Side-chain swaps in a nanobody against a Leptospira nucleotidyltransferase domain

The target was a nucleotidyltransferase domain protein from Leptospira wolbachii, and the site was a helical face with its adjoining strands. Every structure was generated by a model, and every effect on binding was predicted from those structures rather than measured.

Target sequence: MAGLFFFQNRDVLKMIQNEIKEKLRQIAKSHEKDGLEIIGYFGSFATNSENNKSDLDVLFRTTKIAADKYPGWKIFNLYEEVRKELEEEFKLKVDLADIDALTEIGKKYIIPSVVYV

Starting nanobody, numbered sequentially along the chain: QVQLVESGGGLVQAGGSLRLSCAASGRGFSDYNMGWFRQAPGKEREFVAAISGRDGLAYYADSVKGRFTISRDNAKNTVYLQMNSLKPEDTAVYYCAALRPGGGYRDDDDGVYWGQGTQVTVSS

Co-folded model of the target and the binder:
């Protein structure tokens, strides 16, 4: 128990990019049936400029499966479920960004920095 | 409790633009998912657009993609709907809605707050 507590001390700042990608892939796989795809992560973790207050910024998209399964407001049920799973896995706040809803400014600054999964 | 007041509706010619505003009162505006719905005479209320409180994620009905933009200003407790390239089919009463963040939409509409609506009329 004590050893797990030290490893669970939520120091994502020391997590290597391959470990982040593997955890993202695992969660993405469990949501393929829901039509949600995780593209990668960006922001401070992708540029190795994170600190102990940084959020993990995750880039995603949805497919027609999600649109059919979660019409209207119901899409937020899917987003909240995925966000909660990511926050539990990484032990920090997670922000989601939809690649298909990015502004032109968002595309300019987010897309070049993405670490793809 | 959240109270919502829409404004900005009116009469506009096809091809024109309108900007709807929804002023929210009450605590925790930034935590609410906000949305716009519309209801034309004799039709069921239909979803138009929504924006999340946490991330600012926007989502649109297919019929309005590329023409409408939802945005929010958490400092002013206000959500906006910029409507461009309006068509006569967009004529409806537009309702602002607020949904508590903790589980999204529920089937029985519990936790959804509605405004009184604002009329948008698009003439040929």
């Amino acid at each position: 128990m004590a050893g797990l507590f030290f490893f669970q001390n939520r120091d994502v700042l020391k997590m290597i990019q391959n470990e982040i990608k593997e955890k993202l892939r695992q969660i993405a796989k469990s949501h393929e049936k829901d039509g949600l795809e995780i593209i990668g992560y960006f922001g401070s973790f992708a540029t190795n400029s994170e600190n102990n207050k940084s959020d993990l910024d995750v880039l995603f998209r949805t497919t027609k499966i999600a649109a059919d399964k979660y019409p209207g407001w119901k899409i937020f049920n899917l987003y909240e479920e995925v966000r909660k799973e990511l926050e539990e896995e990484f032990k920090l706040k997670v922000d989601l960004a939809d690649i298909d809803a990015l502004t032109e400014i968002g595309k300019k600054y987010i897309i070049p920095s993405v670490v793809y999964v | 409790q959240v109270q919502l007041v829409e404004s900005g509706g009116g009469l506009v010619q096809a091809g024109g633009s309108l900007r709807l505003s929804c002023a929210a009162s009450g605590r925790g505006f930034s935590d609410y998912n906000m949305g716009w719905f519309r209801q034309a005479p004799g039709k069921e209320r239909e979803f138009v657009a929504a924006i999340s409180g946490r991330d600012g994620l926007a989502y649109y009905a297919d019929s309005v993609k590329g023409r409408f933009t939802i945005s929010r200003d958490n400092a002013k407790n206000t959500v906006y709907l910029q409507m461009n390239s309006l068509k006569p089919e967009d004529t409806a009463v537009y309702y602002c809605a607020a949904l508590r963040p903790g589980g999204g939409y529920r089937d029985d509409d519990d936790g959804v707050y509605w405004g009184q609506g604002t009329q948008v009329t698009v003439s040929s």

The target's helix presented the aromatic residues Trp73, Phe76 and Tyr79, followed by the charged Arg83. The nanobody's framework and CDR3 gathered around Trp73, while CDR2 reached across the helix toward the target's Phe60 and Asp98. Each mutant was made from the best design so far, initially the starting nanobody, and compared with it.

The first mutant combined Asn33Trp and Met34Thr in CDR1, where Asn33 had rested on the target's Phe76 and Met34 had grazed Trp73. With these swaps, the nanobody ended up a weaker predicted binder. No reliable pose emerged; either the bulky indole or the loss of a normally buried methionine could have been responsible.

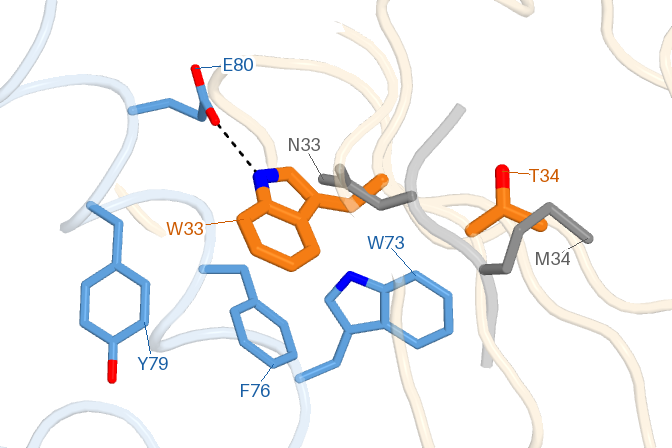
Asn33Trp and Met34Thr near the target's Trp73, Phe76, Tyr79 and Glu80, with old side chains gray, new ones orange and target residues blue. These views use one predicted model apiece and draw its polar contacts as dashes; some don't hold up in repeat predictions, and the text doesn't count them.

Gly104Met added a side chain where CDR3 had only brushed the target's Asn77. The mutant's predicted affinity was about the same, and the swap was not kept. Methionine made equally little contact, which suggested a peripheral position, although the neighboring Tyr105 now packed against Asn77.

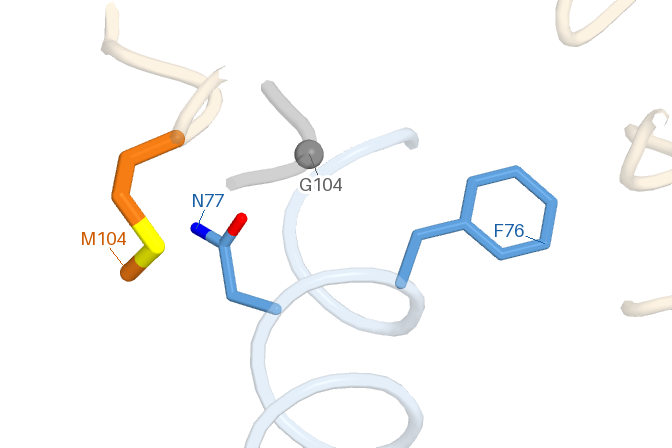
Gly104Met beside the target's Phe76 and Asn77.

Asp55Gly was paired with Leu99Ile. The binder's Asp55 had formed a salt bridge with the target's Arg83 and a hydrogen bond to the Leu96 backbone, while lying near the like-charged Asp95; the binder's Leu99 had leaned on Trp73. In the model, the pair appeared to leave the nanobody worse at binding. Its placement became uncertain, plausibly because glycine could supply neither polar bond, though isoleucine may have contributed.

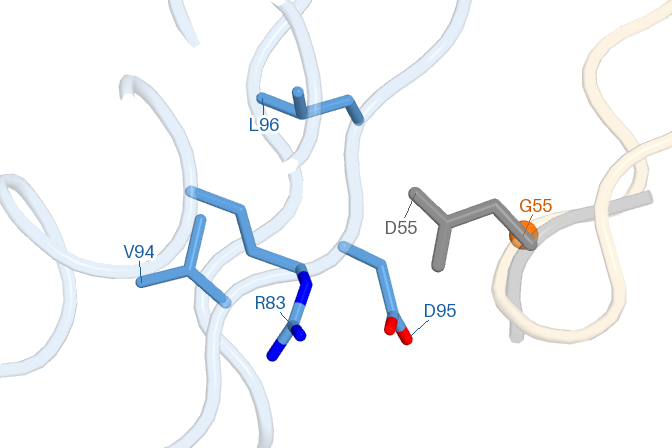
Asp55Gly with the target's Arg83, Val94, Asp95 and Leu96.

Arg54Phe and Pro101Val came next. The binder's Arg54 had formed a salt bridge with the target's Glu87 but also pressed against the similarly charged Arg83, whereas Pro101 had no consistent partner. The mutant was expected to bind much like the starting design and was set aside. Phe54 lay against Arg83, Val101 skimmed Glu80, and the binder's Tyr60 met the target's Ala101. Relief of repulsion may have offset the lost salt bridge.

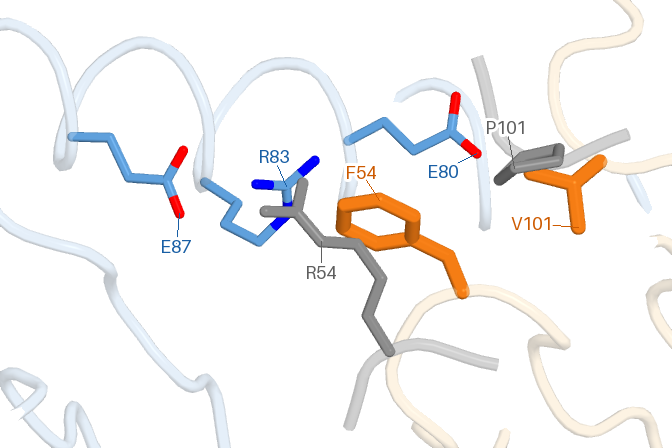
Arg54Phe and Pro101Val near the target's Glu80, Arg83 and Glu87.

Asn33Phe changed only the CDR1 residue resting on the target's Phe76. Computed affinity decreased, and no dependable pose was found. Although two phenyl rings can pack well together, the space here seemed to suit a smaller, polar side chain.

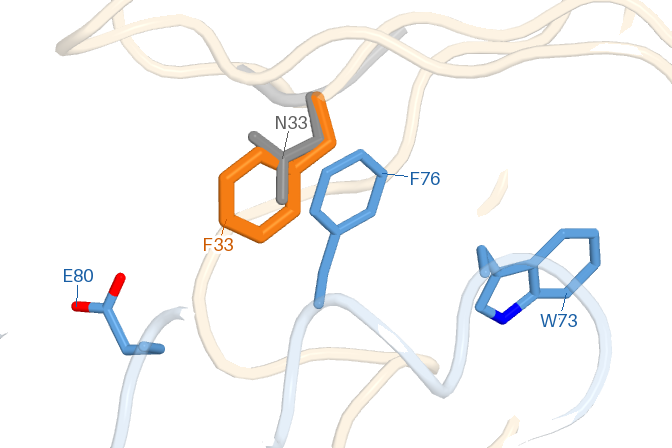
Asn33Phe with the target's Trp73, Phe76 and Glu80.

Asp55Asn neutralized the binder's partner for the target's Arg83, and the accompanying Arg106Tyr replaced a CDR3 residue with no regular contact. This mutant appeared worse at binding in the model, which could not place it with confidence. Asparagine preserves aspartate's shape but cannot form a salt bridge, a possible explanation that the double swap left unproven.

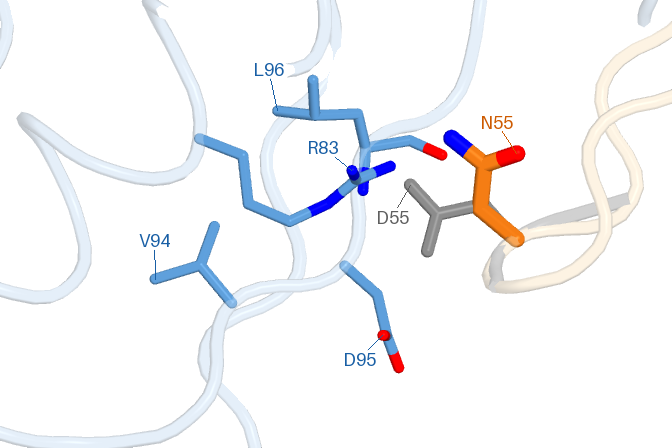
Asp55Asn, overlaid on the earlier design's pose, near the target's Arg83, Val94, Asp95 and Leu96.

Asn33Tyr and Asp55Glu enlarged the binder residues facing the target's Phe76 and Arg83, respectively. Together they gave a weaker predicted binder with no settled pose. Glutamate retained the charge but may have overreached, and another aromatic ring at position 33 could alone have explained the decline.

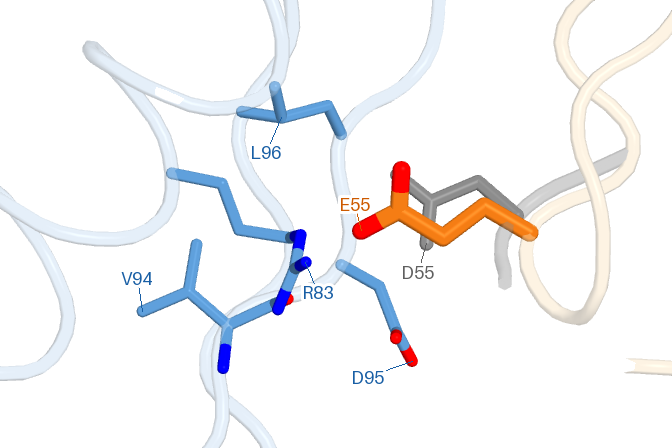
Asp55Glu beside the target's Arg83, Val94, Asp95 and Leu96.

Arg54Phe was then tested by itself, removing the arginine that had lain against the target's Arg83 and paired with Glu87. Predicted affinity fell, and the pose was uncertain. Pro101Val had therefore apparently compensated for this swap earlier, in a way its faint contact did not explain.

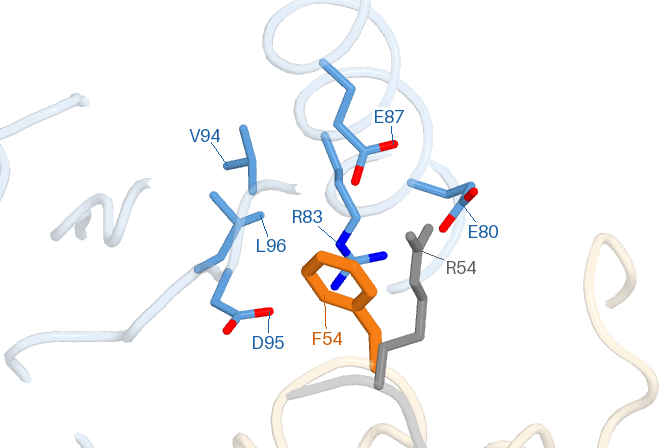
Arg54Phe, overlaid on the earlier design's pose, near the target's Glu80, Arg83, Glu87 and Val94 to Leu96.

Arg54Phe with Asp55Asn removed the CDR2 charges that had paired with the target's Glu87 and Arg83. In the model, the nanobody again appeared to bind less well and lacked a credible pose. Since Arg54Phe alone had done likewise, the mutant said little about Asp55.

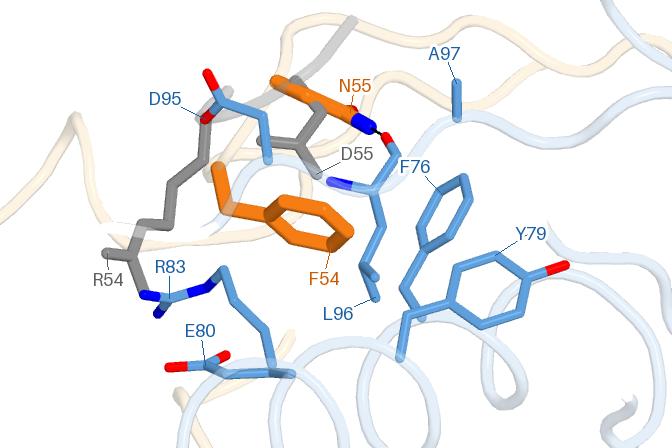
Arg54Phe and Asp55Asn near the target's Phe76, Tyr79, Glu80, Arg83 and Asp95 to Ala97.

Leu99Pro altered a CDR3 residue that had leaned on the target's Trp73. With proline swapped in, the nanobody became a stronger predicted binder and the best design so far. Pro99 still packed on Trp73, and the binder's Phe47 joined it there. The binder's Tyr59 and Tyr105 gained contact with Phe76 and Asn77, respectively, while Asn33 left Phe76. Proline's compact ring may have stiffened the loop and let its neighbors settle closer.

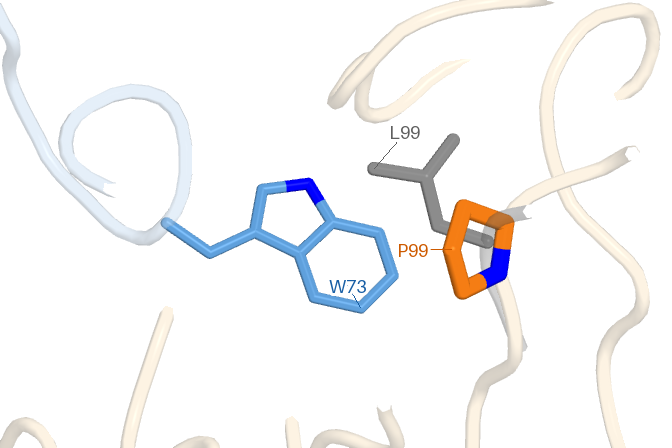
Leu99Pro against the target's Trp73.

On this background, Leu57Trp was combined with Arg106Tyr. The binder's Leu57 had lain among the target's Phe60, Phe76, Tyr79 and Leu96 to Asp98, and Arg106 had by now formed a backbone hydrogen bond to Trp73. Predicted affinity increased, and both swaps were carried forward. Trp57 gave up the target's Leu96 and Ala97 but reached Thr62 and Ile75 and hydrogen-bonded to Asp98, while Tyr106 kept the backbone bond. The binder's Asn33 returned to Phe76, and Asp55 gained a hydrogen bond to Tyr79. An indole, broad and able to donate a hydrogen bond, seemed well suited to this hydrophobic patch with an acidic edge, but neither swap was tested alone.

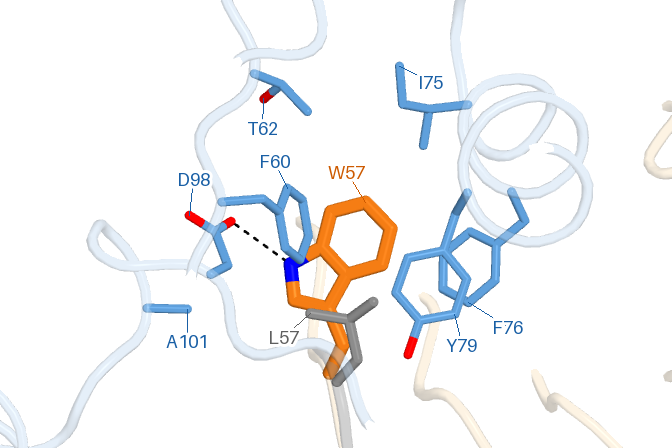
Leu57Trp among the target's Phe60, Thr62, Ile75, Phe76, Tyr79, Asp98 and Ala101.

Tyr106Phe removed the hydroxyl from the binder residue whose backbone bonded to the target's Trp73. In the model, this left the nanobody far worse at binding, without a trustworthy pose. The contacts did not explain the loss, since phenylalanine offers the same backbone.

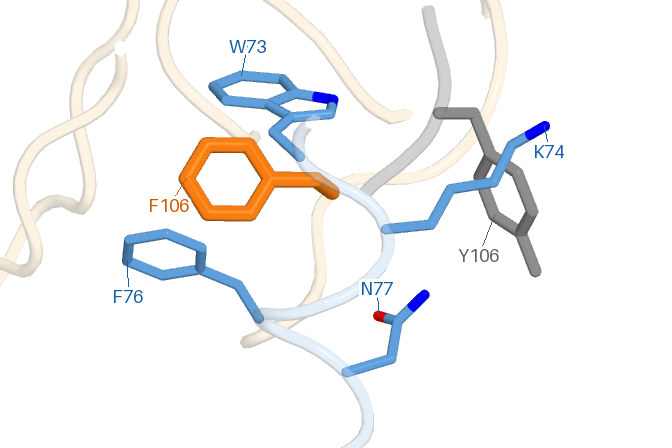
Tyr106Phe, overlaid on the earlier design's pose, near the target's Trp73, Lys74, Phe76 and Asn77.

Ser52Thr added a methyl group to a CDR2 residue that, in the best design so far, touched and hydrogen-bonded to the target's Tyr79. The result was a much weaker predicted binder. Thr52 packed on Phe76 instead, and its branched side chain may have crowded the narrow space beside these rings.

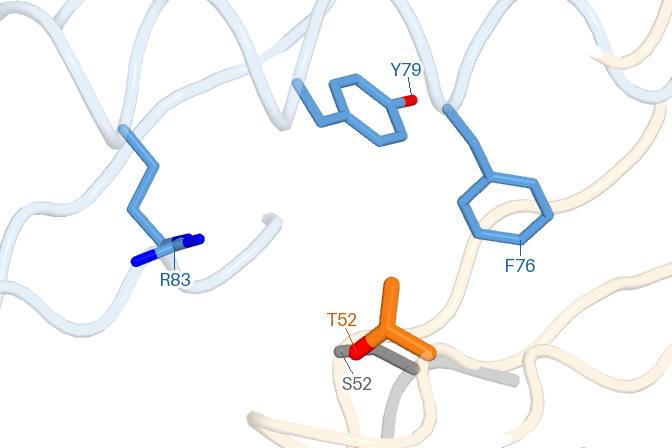
Ser52Thr with the target's Phe76, Tyr79 and Arg83.

Arg54Lys was paired with Tyr105Trp. The binder's Arg54 had bonded to the target's Glu87 and the Val94 backbone, close to the positive Arg83 and Lys93. Its Tyr105 had covered Trp73, Phe76 and Asn77, with a backbone hydrogen bond to Asn77. Computed affinity dropped sharply, and no reliable pose remained. Tryptophan may have been too large for the tyrosine's place, although a cost from lysine could not be excluded.

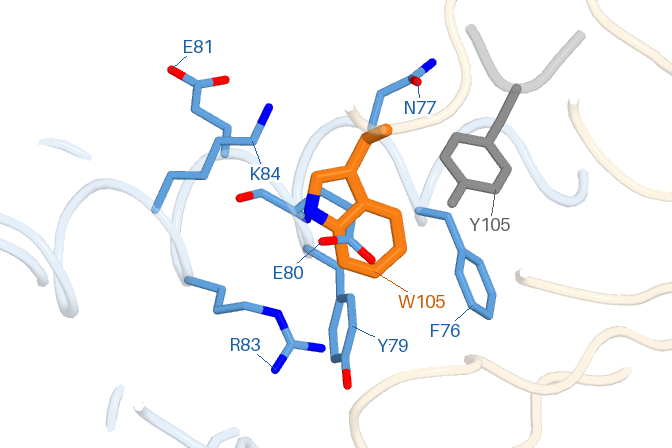
Tyr105Trp, overlaid on the earlier design's pose, near the target's Phe76, Asn77, Tyr79, Glu80, Glu81, Arg83 and Lys84.

Ala97Leu enlarged a binder residue at the base of CDR3 that had touched the target's Trp73. The mutant appeared far worse at binding in the model and could not be placed with any certainty. Alanine probably left room for the target's indole that leucine took away.

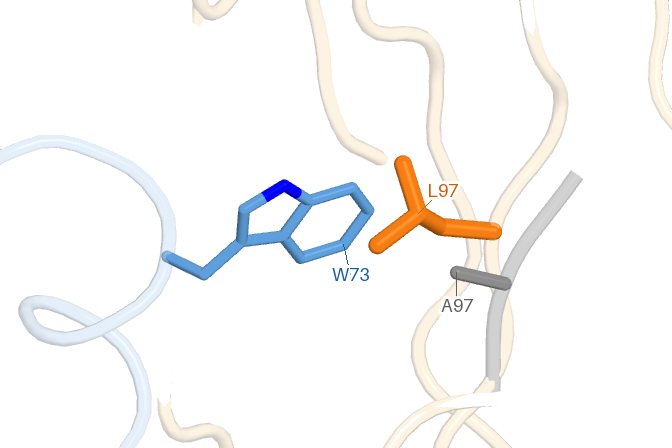
Ala97Leu beside the target's Trp73.

Ala97Ile and Tyr106Phe changed binder residues that had met the target's Trp73 through packing and a backbone hydrogen bond, respectively. With both swapped in, the nanobody was a far weaker predicted binder with no stable placement. This fitted crowding at position 97, but Tyr106Phe had already caused a large loss alone.

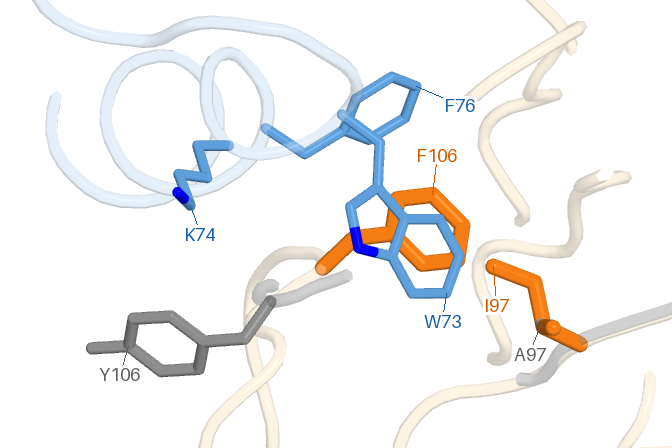
Tyr106Phe and Ala97Ile, overlaid on the earlier design's pose, near the target's Trp73, Lys74 and Phe76.

Ser52Asp put a negative charge where the binder's serine had bonded to the target's Tyr79. Predicted affinity decreased steeply, and the pose became unreliable. As with threonine, extra bulk was a likely cause, perhaps compounded by burying a carboxylate beside aromatic rings.

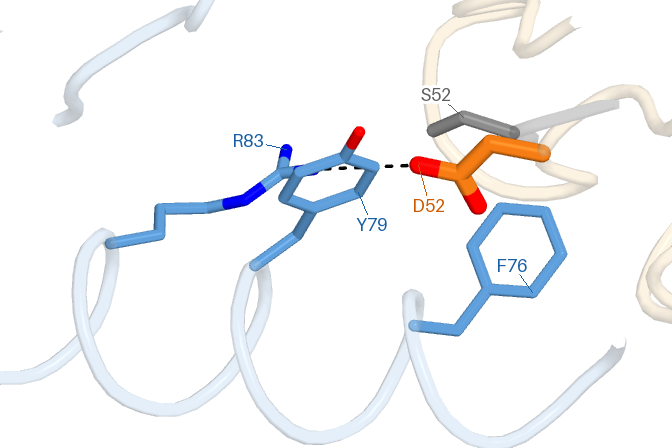
Ser52Asp with the target's Phe76, Tyr79 and Arg83.

Arg54Ile was combined with Tyr106Ala. The binder's Arg54 had bonded to the target's Glu87 and Val94 beside the like-charged Arg83 and Lys93, and the Tyr106 backbone had bonded to Trp73. In the model, the pair left the nanobody better at binding, and both swaps were kept. Ile54 had no persistent contact, and Ala106 only grazed Trp73 and Lys74. However, the binder's Asp55 now packed on Tyr79 and no longer lay near the target's Asp95, while Tyr105 reached Lys74. Less repulsion and bulk may have let these neighbors fit better, though neither swap could be credited individually. Losing the charge at position 54 had not sufficed with phenylalanine, and the hydroxyl at position 106 was evidently dispensable here.

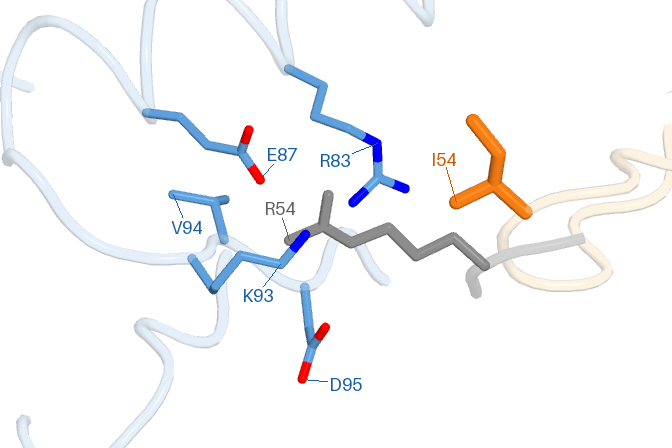
Arg54Ile near the target's Arg83, Glu87, Lys93, Val94 and Asp95.

This mutant was the best design overall, carrying Arg54Ile, Leu57Trp, Leu99Pro and Tyr106Ala. It was predicted to bind far better than the starting nanobody, although its modelled interface was only moderately certain.

Final sequence: QVQLVESGGGLVQAGGSLRLSCAASGRGFSDYNMGWFRQAPGKEREFVAAISGIDGWAYYADSVKGRFTISRDNAKNTVYLQMNSLKPEDTAVYYCAAPRPGGGYADDDDGVYWGQGTQVTVSS

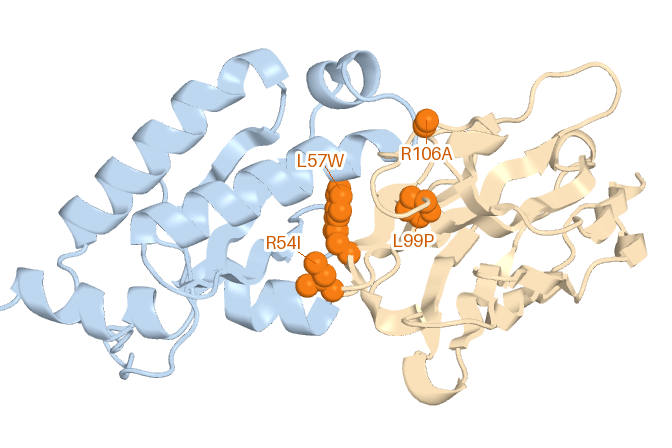
The final complex, with the target pale blue, the nanobody pale orange and side chains that differ from the start as orange spheres.

The predictions favored a binder that enclosed the target's Trp73, using the aromatic Phe37, Phe47 and Tyr105, the compact Ala50, Ala97 and Pro99, and Val112. They also favored covering the target's Ile75, Phe76 and Tyr79, with the binder's Tyr59 on Ile75 and Phe76, and its Trp57 spanning all three and extending to Phe60, Thr62 and Asp98. Polar partners completed the modelled interface: the binder's short, acidic Asp55 engaged Arg83 and Tyr79, while its Asn33 and Tyr105 hydrogen-bonded to Glu80.

The predictions argued against aromatic rings at binder position 33 and larger side chains at positions 52 and 97. More tentatively, they discouraged replacing Asp55 or Tyr105, which were changed only alongside other residues. Positions 54 and 106 needed no firm contact in the final design, yet phenylalanine alone at either lowered predicted affinity. Overall, the models favored large rings where the target offered a broad surface, and small side chains where its own rings needed room.